An antibody Fv against a DUF3253 domain-containing protein

The starting design was an antibody Fv, its paired heavy and light variable domains set against helices and adjoining loops of a DUF3253 domain-containing protein from Alphaproteobacteria. All structures here were predicted, and every judgment of binding was computed from them rather than measured.

Target sequence: MNVRRVILDLLARRPAGGTLCPSEVARVLADQSGAPSEWRAQMTPVHQAIDQMAADGEVGLSWKGRDLAVRSGPYRIRSPR

Starting design: VH: EVQLVESGGGLVQPGRSLRLSCTASGFTFSNYWMSWVRQAPGKGLEWVAEIARVRDSTHTEYAESVKGRFTISRDDSKSIVYLQMNSLRTEDTALYYCTRLTPLGRTSRGGFWYGMDVWGKGTTVTVSS VL: DIQMTQSPSSVSASVGDRVTITCRASQSIYRLLNWYQQKPGKAPKLLIYAASRLHSGVPSRFSGSGSGTDFTLTISSLQPEDFASYFCQQDFDEPYTFGGGTKVEME

Structure prediction before any mutation:
């Protein structure tokens, strides 16, 4: 999915240890698609991509500084350990 | 003088293996996603595989027609992308292009649009008994 | 896989003609569509990205439009160097499929 390119590109630009909010990814995707006000429609694709990428070890998940094994509520996206 | 040069093509029998190489020059190879695209004789273009830059993770994707048989990899110290092709079939006969995926325009939220703006001349793979 | 259907498969045209090529996606790809030109024996050349944005160095007689599922490439006044094959490619989801191509040839 093009979602993976956006996630990896945004993570690559963060300082070491930086994280992304999933809504930040959704807003970039919506802007890229030409419908920036409809960014919420991108949230489901983002969550789905993150679940797969986390299962594959391509990203990690955290919330309030604690690592998450699976997505089960609010989360932030980080580079894998 | 941005350049991609493919090599390693040839005539092979079905079921055999072949490894293609693509040597990059004139740009910072490690900053770019790379892809392979093939074209059967007299036919259109078919996307084959892509590989992310290695910095944060190694991400690869494949066309369904080659998944499980082909492996894309890269060696950033040599500026080379590879395509290992196993269990070759006659339908894999094609000219294989190496391409660079390039950010071409920036969105207002800091993303990019992408395109394959650098292509090699290709290397020919013929799979025939 | 997202199917990309190009039409026509070929068109005969004369220098100075307006040529329109269409590309249809099997599902919405928003504006994530690229156009490529390929001359015989040569690698493809990027013309347009994001449906309508001209790549650097591409003449302004080329234009692209569309979003969602229906896209067009237009050559406003065909030049001798424009006789070539043209391919669309969706950039929305893996595999990043190409259309079947349109050959523009001299009448």
């Amino acid at each position: 999915m093009n979602v993976r390119r956006v996630i990896l590109d945004l993570l690559a630009r963060r300082p070491a240890g930086g994280t992304l909010c999933p809504s930040e990814v959704a807003r970039v995707l919506a802007d890229q698609s030409g419908a920036p006000s409809e960014w919420r429609a991108q949230m489901t694709p983002v969550h789905q991509a993150i679940d797969q990428m986390a299962a594959d070890g391509e990203v990690g998940l955290s919330w309030k500084g604690r690592d998450l094994a699976v997505r089960s509520g609010p989360y932030r996206i980080r580079s894998p350990r | 003088e941005v350049q991609l040069v493919e090599s390693g093509g040839g005539l092979v029998q079905p079921g055999r293996s072949l490894r293609l190489s693509c040597t990059a020059s004139g740009f910072t190879f490690s900053n770019y996603w790379m892809s392979w695209v093939r074209q059967a004789p007299g036919k259109g273009l078919e996307w084959v595989a892509e590989i992310a830059r290695v910095r944060d993770s190694t991400h690869t994707e494949y066309a369904e027609s080659v998944k499980g048989r082909f492996t894309i990899s890269r060696d950033d110290s040599k500026s080379i992308v590879y395509l290992q092709m196993n269990s070759l079939r006659t339908e894999d006969t094609a000219l294989y292009y190496c391409t660079r995926l390039t950010p071409l325009g920036r969105t207002s939220r800091g993303g990019f649009w992408y395109g394959m703006d650098v292509w090699g001349k290709g290397t020919t793979v013929t799979v025939s008994s | 896989d997202i199917q990309m259907t190009q039409s026509p498969s070929s068109v005969s045209a004369s220098v100075g003609d307006r040529v329109t090529i269409t590309c249809r996606a099997s599902q919405s790809i928003y504006r994530l569509l690229n156009w490529y030109q390929q001359k015989p024996g040569k690698a493809p050349k990027l013309l347009i990205y994001a449906a309508s944005r001209l790549h650097s160095g591409v003449p302004s007689r080329f234009s692209g439009s569309g979003s969602g599922t229906d896209f067009t490439l237009t050559i406003s006044s065909l030049q001798p160097e424009d006789f070539a094959s043209y391919f669309c490619q969706q950039d929305f989801d893996e595999p990043y499929t190409f259309g079947g191509g349109t050959k523009v040839e001299m009448e």

Numbering runs sequentially along each chain. Binder residues are marked heavy or light, and all others belong to the target.

Target Arg5 lay at the centre of the site, forming salt bridges with heavy Glu50 and light Asp91 while heavy Trp33, heavy Leu101 and light Tyr96 packed around it. Heavy CDR3 reached Asp31 and Gln32, light CDR3 held the target's amino terminus, and heavy His59 met Glu58.

The first step put serine in place of light Arg31, in CDR1, and the design was predicted to bind about as before. Arginine had rested against Ser33, whereas serine only grazed Gln32, Ser33 and Gly34, suggesting that the long side chain contributed little. The starting design remained the current lead.

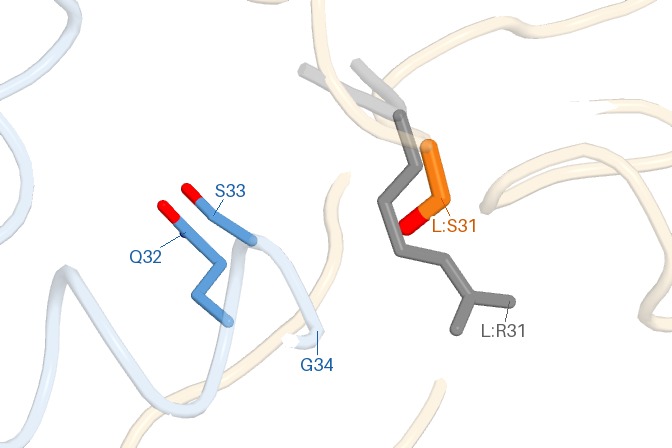
Serine (orange) in place of light Arg31 (gray), with target Gln32, Ser33 and Gly34 in blue. Dashes in these pictures mark polar contacts in a single prediction; a bond that most other predictions lack is treated as absent in the text.

With aspartate in place of light Tyr96, in CDR3, predicted binding trailed that of the current lead. An acid might seem a natural partner for Arg5, but this one scarcely reached it, and light Asp93 also lost its packing against Met1. The ring's contact had apparently been given up without compensation, and the swap was dropped.

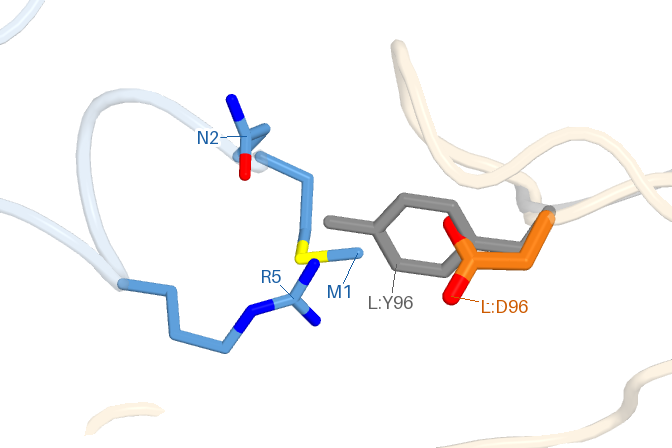
Aspartate in place of light Tyr96, beside target Met1, Asn2 and Arg5.

Histidine in place of heavy Arg109 was assessed together with asparagine in place of light Leu32, and the modelled binder underperformed the current lead. In heavy CDR3, histidine stayed against Arg27 and Val28 and removed a close pairing of positive charges, but lost the contacts with Asp31. Asparagine, like leucine, only brushed Asn2 and Gln32, while heavy Trp113 lost its hydrogen bond to the Gln32 backbone. Neither swap could be blamed alone, and neither was kept.

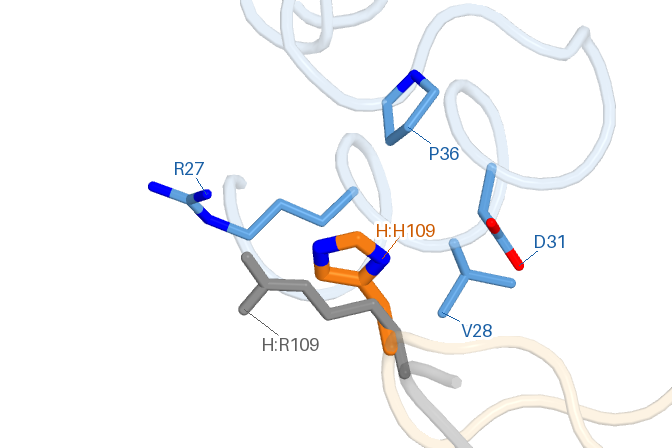
Histidine in place of heavy Arg109, with target Arg27, Val28, Asp31 and Pro36.

A variant with serine in place of heavy Asn31, in CDR1, was built next and was predicted to be the stronger binder. Neither residue touched the target steadily, but heavy Trp33 gained a hydrogen bond to Asp9, heavy Arg55 settled against Ala12, and heavy Asp56 against Leu8. The benefit was presumably indirect, arising from how the neighbouring loops sat. This variant became the current lead.

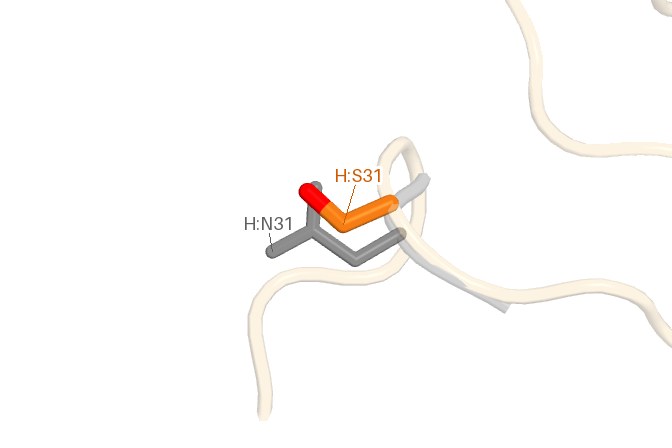
Serine in place of heavy Asn31, with no target residue near enough to be drawn.

The pairing of aspartate in place of heavy Tyr114 with histidine in place of light Tyr96 was computed to lower affinity. In the current lead, heavy Tyr114 of CDR3 lay against Arg5 and hydrogen-bonded to Asp9. Aspartate, shorter and of the same charge as Asp9, made no lasting contact. Histidine preserved the light chain's packing and hydrogen bond with Arg5, so the heavy swap seemed the likelier cause, although the pose also shifted. Both were discarded.

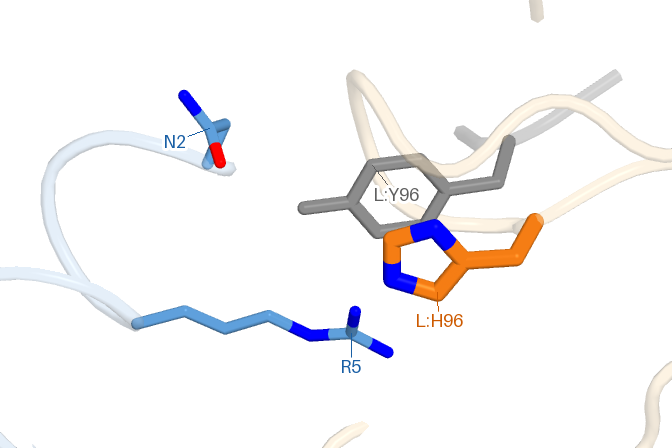
Histidine in place of light Tyr96, near target Asn2 and Arg5.

Alanine in place of light Asp91, together with glycine in place of light Tyr96, made the modelled binding far worse. Arg5 lost a salt bridge from the first position, and a ring and hydrogen bond from the second. A new backbone hydrogen bond between the alanine and Met1 was apparently a poor exchange for this enclosure of the arginine, and the current lead stood.

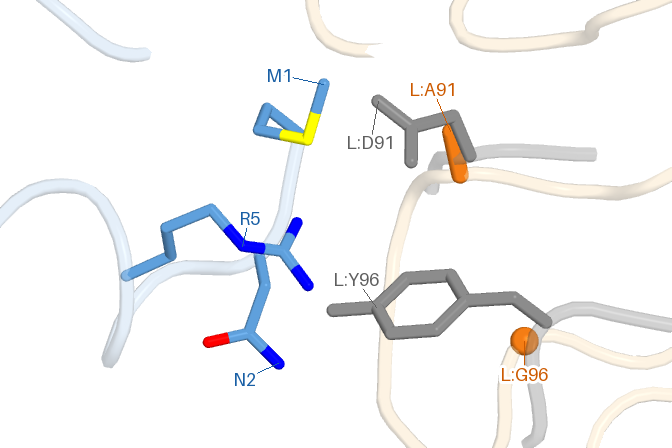
Alanine in place of light Asp91 and glycine in place of light Tyr96, with target Met1, Asn2 and Arg5.

With valine in place of heavy Asp56 and asparagine in place of heavy Thr107, expected binding resembled that of the current lead. Valine extended a CDR2 contact with Leu8 to Leu11, Ala12 and Ser79, a largely nonpolar patch suited to it. In CDR3, asparagine still touched Asp31 but lacked threonine's hydrogen bond to it and its contact with Gln32. Gain and loss may have cancelled, and the pair was not adopted.

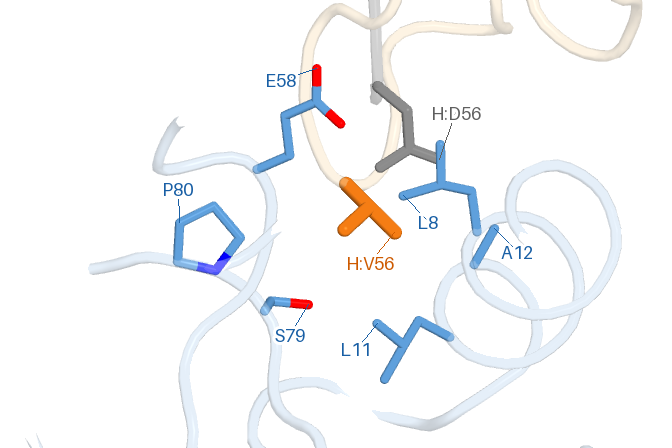
Valine in place of heavy Asp56, with the old binder laid onto the new pose, near target Leu8, Leu11, Ala12 and Ser79.

When glutamate was assessed in place of heavy His59, in CDR2, the binder fell short of the current lead in the prediction. Histidine had touched Arg4, Leu8 and Glu58 and hydrogen-bonded to the last. Glutamate lost that bond and set one negative charge beside another, which probably outweighed a new salt bridge from heavy Glu61 to Arg4. Histidine was retained.

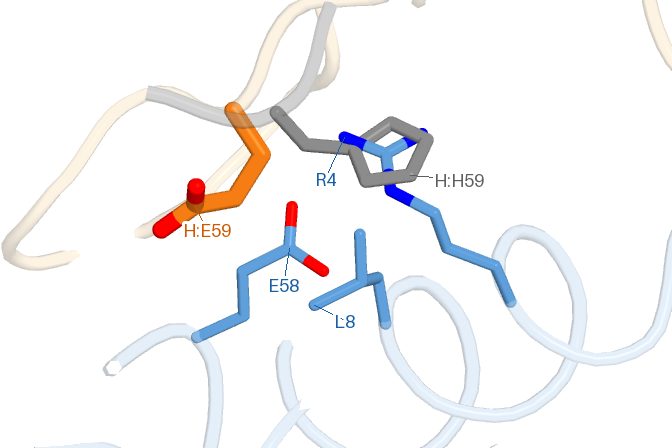
Glutamate in place of heavy His59, among target Arg4, Leu8 and Glu58.

The variant with valine in place of light Leu32, in CDR1, was modelled as much the weaker binder. Leucine had only skimmed Gln32, valine rested against Ser33, and heavy Arg53 lost its contact with Ala12. These small differences did not explain so large a decline. Leucine stayed.

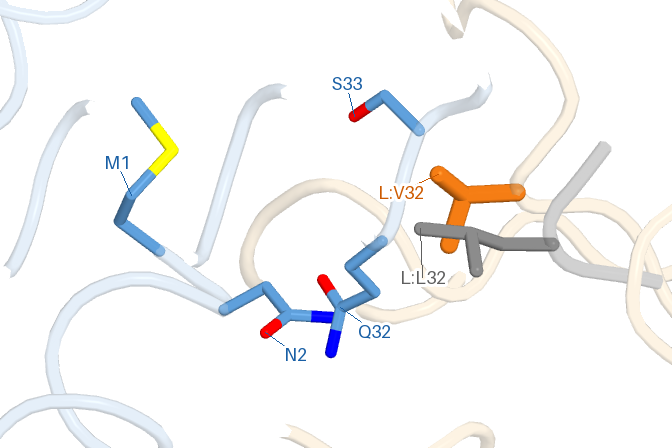
Valine in place of light Leu32, with target Met1, Asn2, Gln32 and Ser33.

Phenylalanine in place of heavy Trp33, combined with arginine in place of heavy Pro103, was predicted to enhance affinity. The smaller CDR1 ring lay against Arg5 and Asp9, giving up tryptophan's contact with Leu8 and hydrogen bond to Asp9. Where proline had made no steady contact from CDR3, arginine formed a salt bridge with Asp9 and lay along Arg13 despite their like charges. In CDR2, heavy Arg53 surrendered its own bridge to Asp9, heavy Val54 gained Leu8 and Ala12, and heavy Arg55 bonded to the Arg14 backbone. The credit could not be divided, and both swaps passed into the current lead.

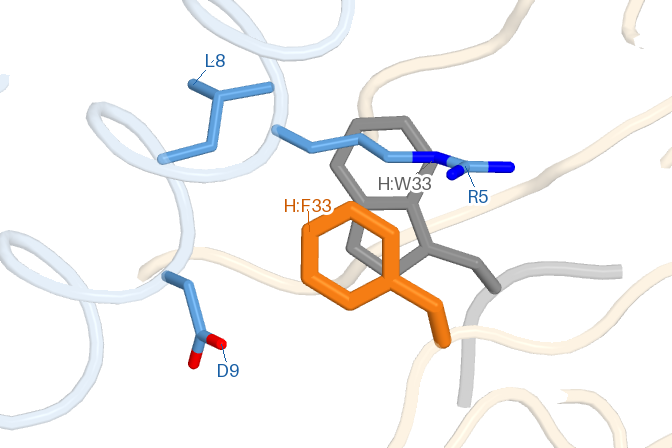
Phenylalanine in place of heavy Trp33, beside target Arg5, Leu8 and Asp9.

Lysine in place of heavy His59 made the design bind far worse in the prediction. It formed salt bridges with target Asp56 and Glu58, but no longer touched Leu8. The pose shifted, and heavy Val54 left Leu8 and Ala12. Since both an acid and a base had fared poorly here, histidine's shape and hydrogen bonding probably mattered more than charge pairing. The swap was rejected.

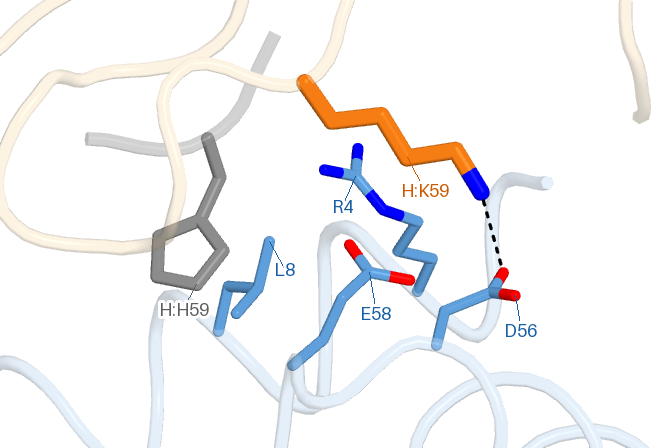
Lysine in place of heavy His59, with target Arg4, Leu8, Asp56 and Glu58.

With leucine in place of heavy Val54 and tyrosine in place of heavy Arg103, computed binding fell far behind that of the current lead. Valine had fitted against Leu8, Leu11 and Ala12, yet the larger leucine found no stable contact. Tyrosine still touched Asp9 but could not supply a salt bridge, and it no longer lay along Arg13. Either swap could have been costly, and neither was carried forward.

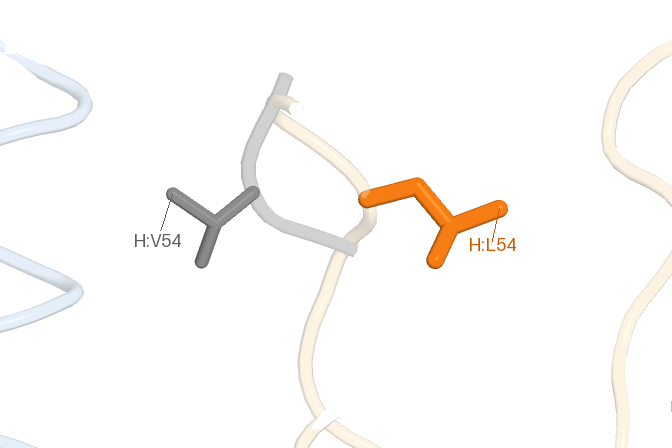
Leucine in place of heavy Val54, with the old binder laid onto the new pose and no target residue near enough to be drawn.

The next step assessed tyrosine in place of heavy Ser31, and the binder was predicted to underperform the current lead. Both residues only grazed Arg13, but heavy Arg103 lost its packing against Asp9, and heavy Tyr114 its hydrogen bond to the Arg5 backbone. Serine was kept. Its advantage over both asparagine and tyrosine suggested that a small residue here helped nearby loops settle.

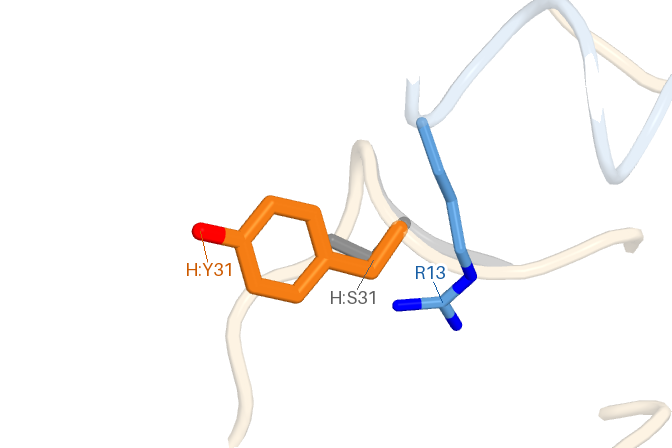
Tyrosine in place of heavy Ser31, near target Arg13.

A variant built with arginine in place of heavy Gly110 and phenylalanine in place of heavy Tyr114 was modelled as neither clearly stronger nor weaker. The arginine approached the like charge of Arg27. Phenylalanine lost tyrosine's hydrogen bonds but lay against Arg5, Val6 and Asp9. Set beside the earlier aspartate, this hinted that the ring mattered more than its hydroxyl, though neither swap was tested alone. The current lead was unchanged.

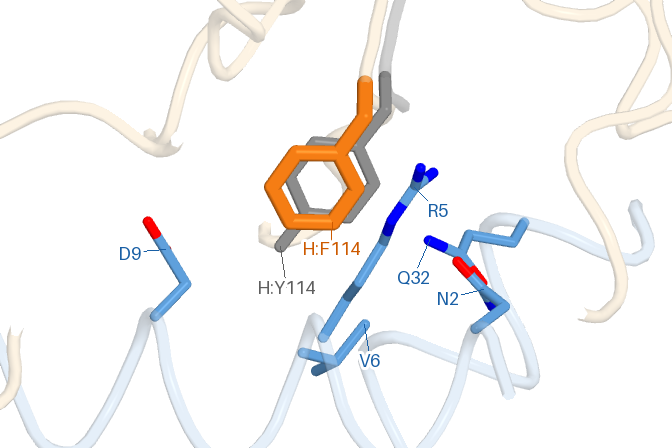
Phenylalanine in place of heavy Tyr114, with target Asn2, Arg5, Val6, Asp9 and Gln32.

Arginine in place of heavy Phe33, with tyrosine in place of heavy Trp113, was computed to lower affinity sharply. Tyrosine kept the contact with Gln32 and added a hydrogen bond to its backbone. Arginine bridged to Asp9 but brought positive charge against Arg5, while heavy Val54 lost Leu8 and Ala12. Repulsion at the centre of the site was a plausible cause, and both swaps were set aside.

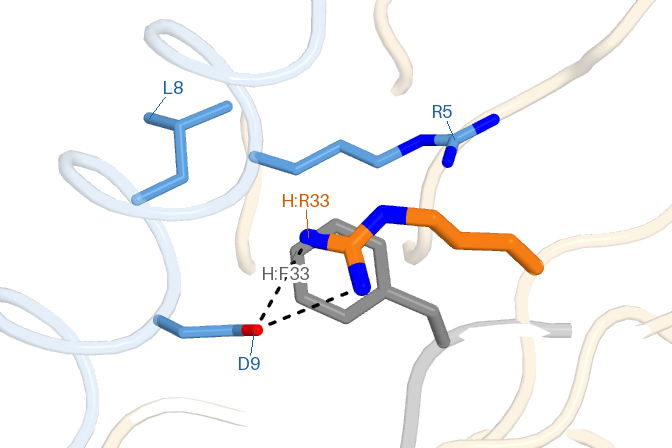
Arginine in place of heavy Phe33, beside target Arg5, Leu8 and Asp9.

Histidine in place of heavy Arg55 and aspartate in place of light Tyr96 left predicted binding about the same. Arginine had hydrogen-bonded to the backbone of Arg14 and Pro15, while histidine bonded to that of Leu11 and Arg14 and touched Pro15 and Ala16. This time the aspartate formed a salt bridge with Arg5, and heavy Glu50 and light Glu94 gained bridges to Arg4. The cost of removing the tyrosine thus seemed to depend on the rest of the binder. The pair was not retained.

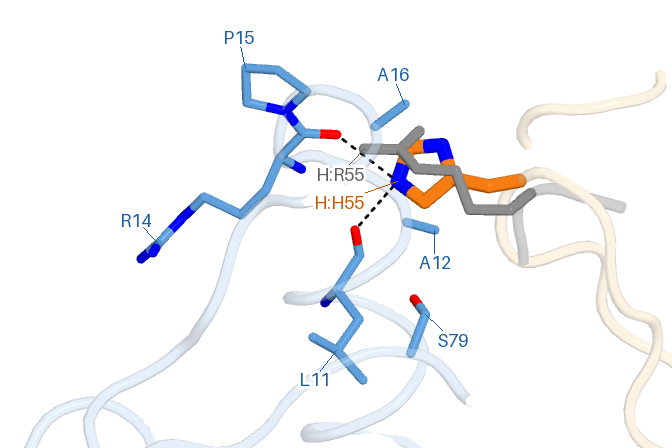
Histidine in place of heavy Arg55, near target Leu11, Arg14, Pro15 and Ala16.

The best design overall carried serine in place of heavy Asn31, phenylalanine in place of heavy Trp33 and arginine in place of heavy Pro103. It was predicted to bind far better than the starting design, through a confidently modelled interface.

Final design: VH: EVQLVESGGGLVQPGRSLRLSCTASGFTFSSYFMSWVRQAPGKGLEWVAEIARVRDSTHTEYAESVKGRFTISRDDSKSIVYLQMNSLRTEDTALYYCTRLTRLGRTSRGGFWYGMDVWGKGTTVTVSS VL: DIQMTQSPSSVSASVGDRVTITCRASQSIYRLLNWYQQKPGKAPKLLIYAASRLHSGVPSRFSGSGSGTDFTLTISSLQPEDFASYFCQQDFDEPYTFGGGTKVEME

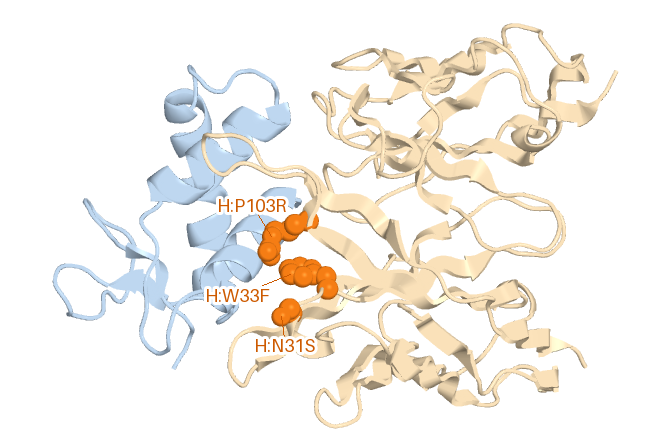
The whole final complex, with the target pale blue, the binder pale orange and the side chains that differ from the start as orange spheres.

The predictions favored a binder that enclosed Arg5 with acids, at heavy Glu50 and light Asp91, and with uncharged packing surfaces, at heavy Phe33, heavy Leu101, heavy Tyr114 and light Tyr96. Around that centre, the preferred design offered the positive heavy Arg103 to Asp9, the compact, nonpolar heavy Val54 to Leu8, Leu11 and Ala12, and the hydrogen-bonding ring of heavy His59 to Glu58. Heavy CDR3 held Asp31 and Gln32, and light CDR3 held Met1 and Asn2. The small heavy Ser31 and the nonpolar light Leu32 were also favored, for reasons their direct contacts did not reveal.

The predictions disfavored glutamate or lysine at heavy 59, bulk at heavy 31 and valine at light 32. On the less certain evidence of paired swaps, they also argued against stripping Arg5 of its partners or placing a positive charge against it. A new salt bridge was no assurance of better predicted binding when the surrounding contacts were lost.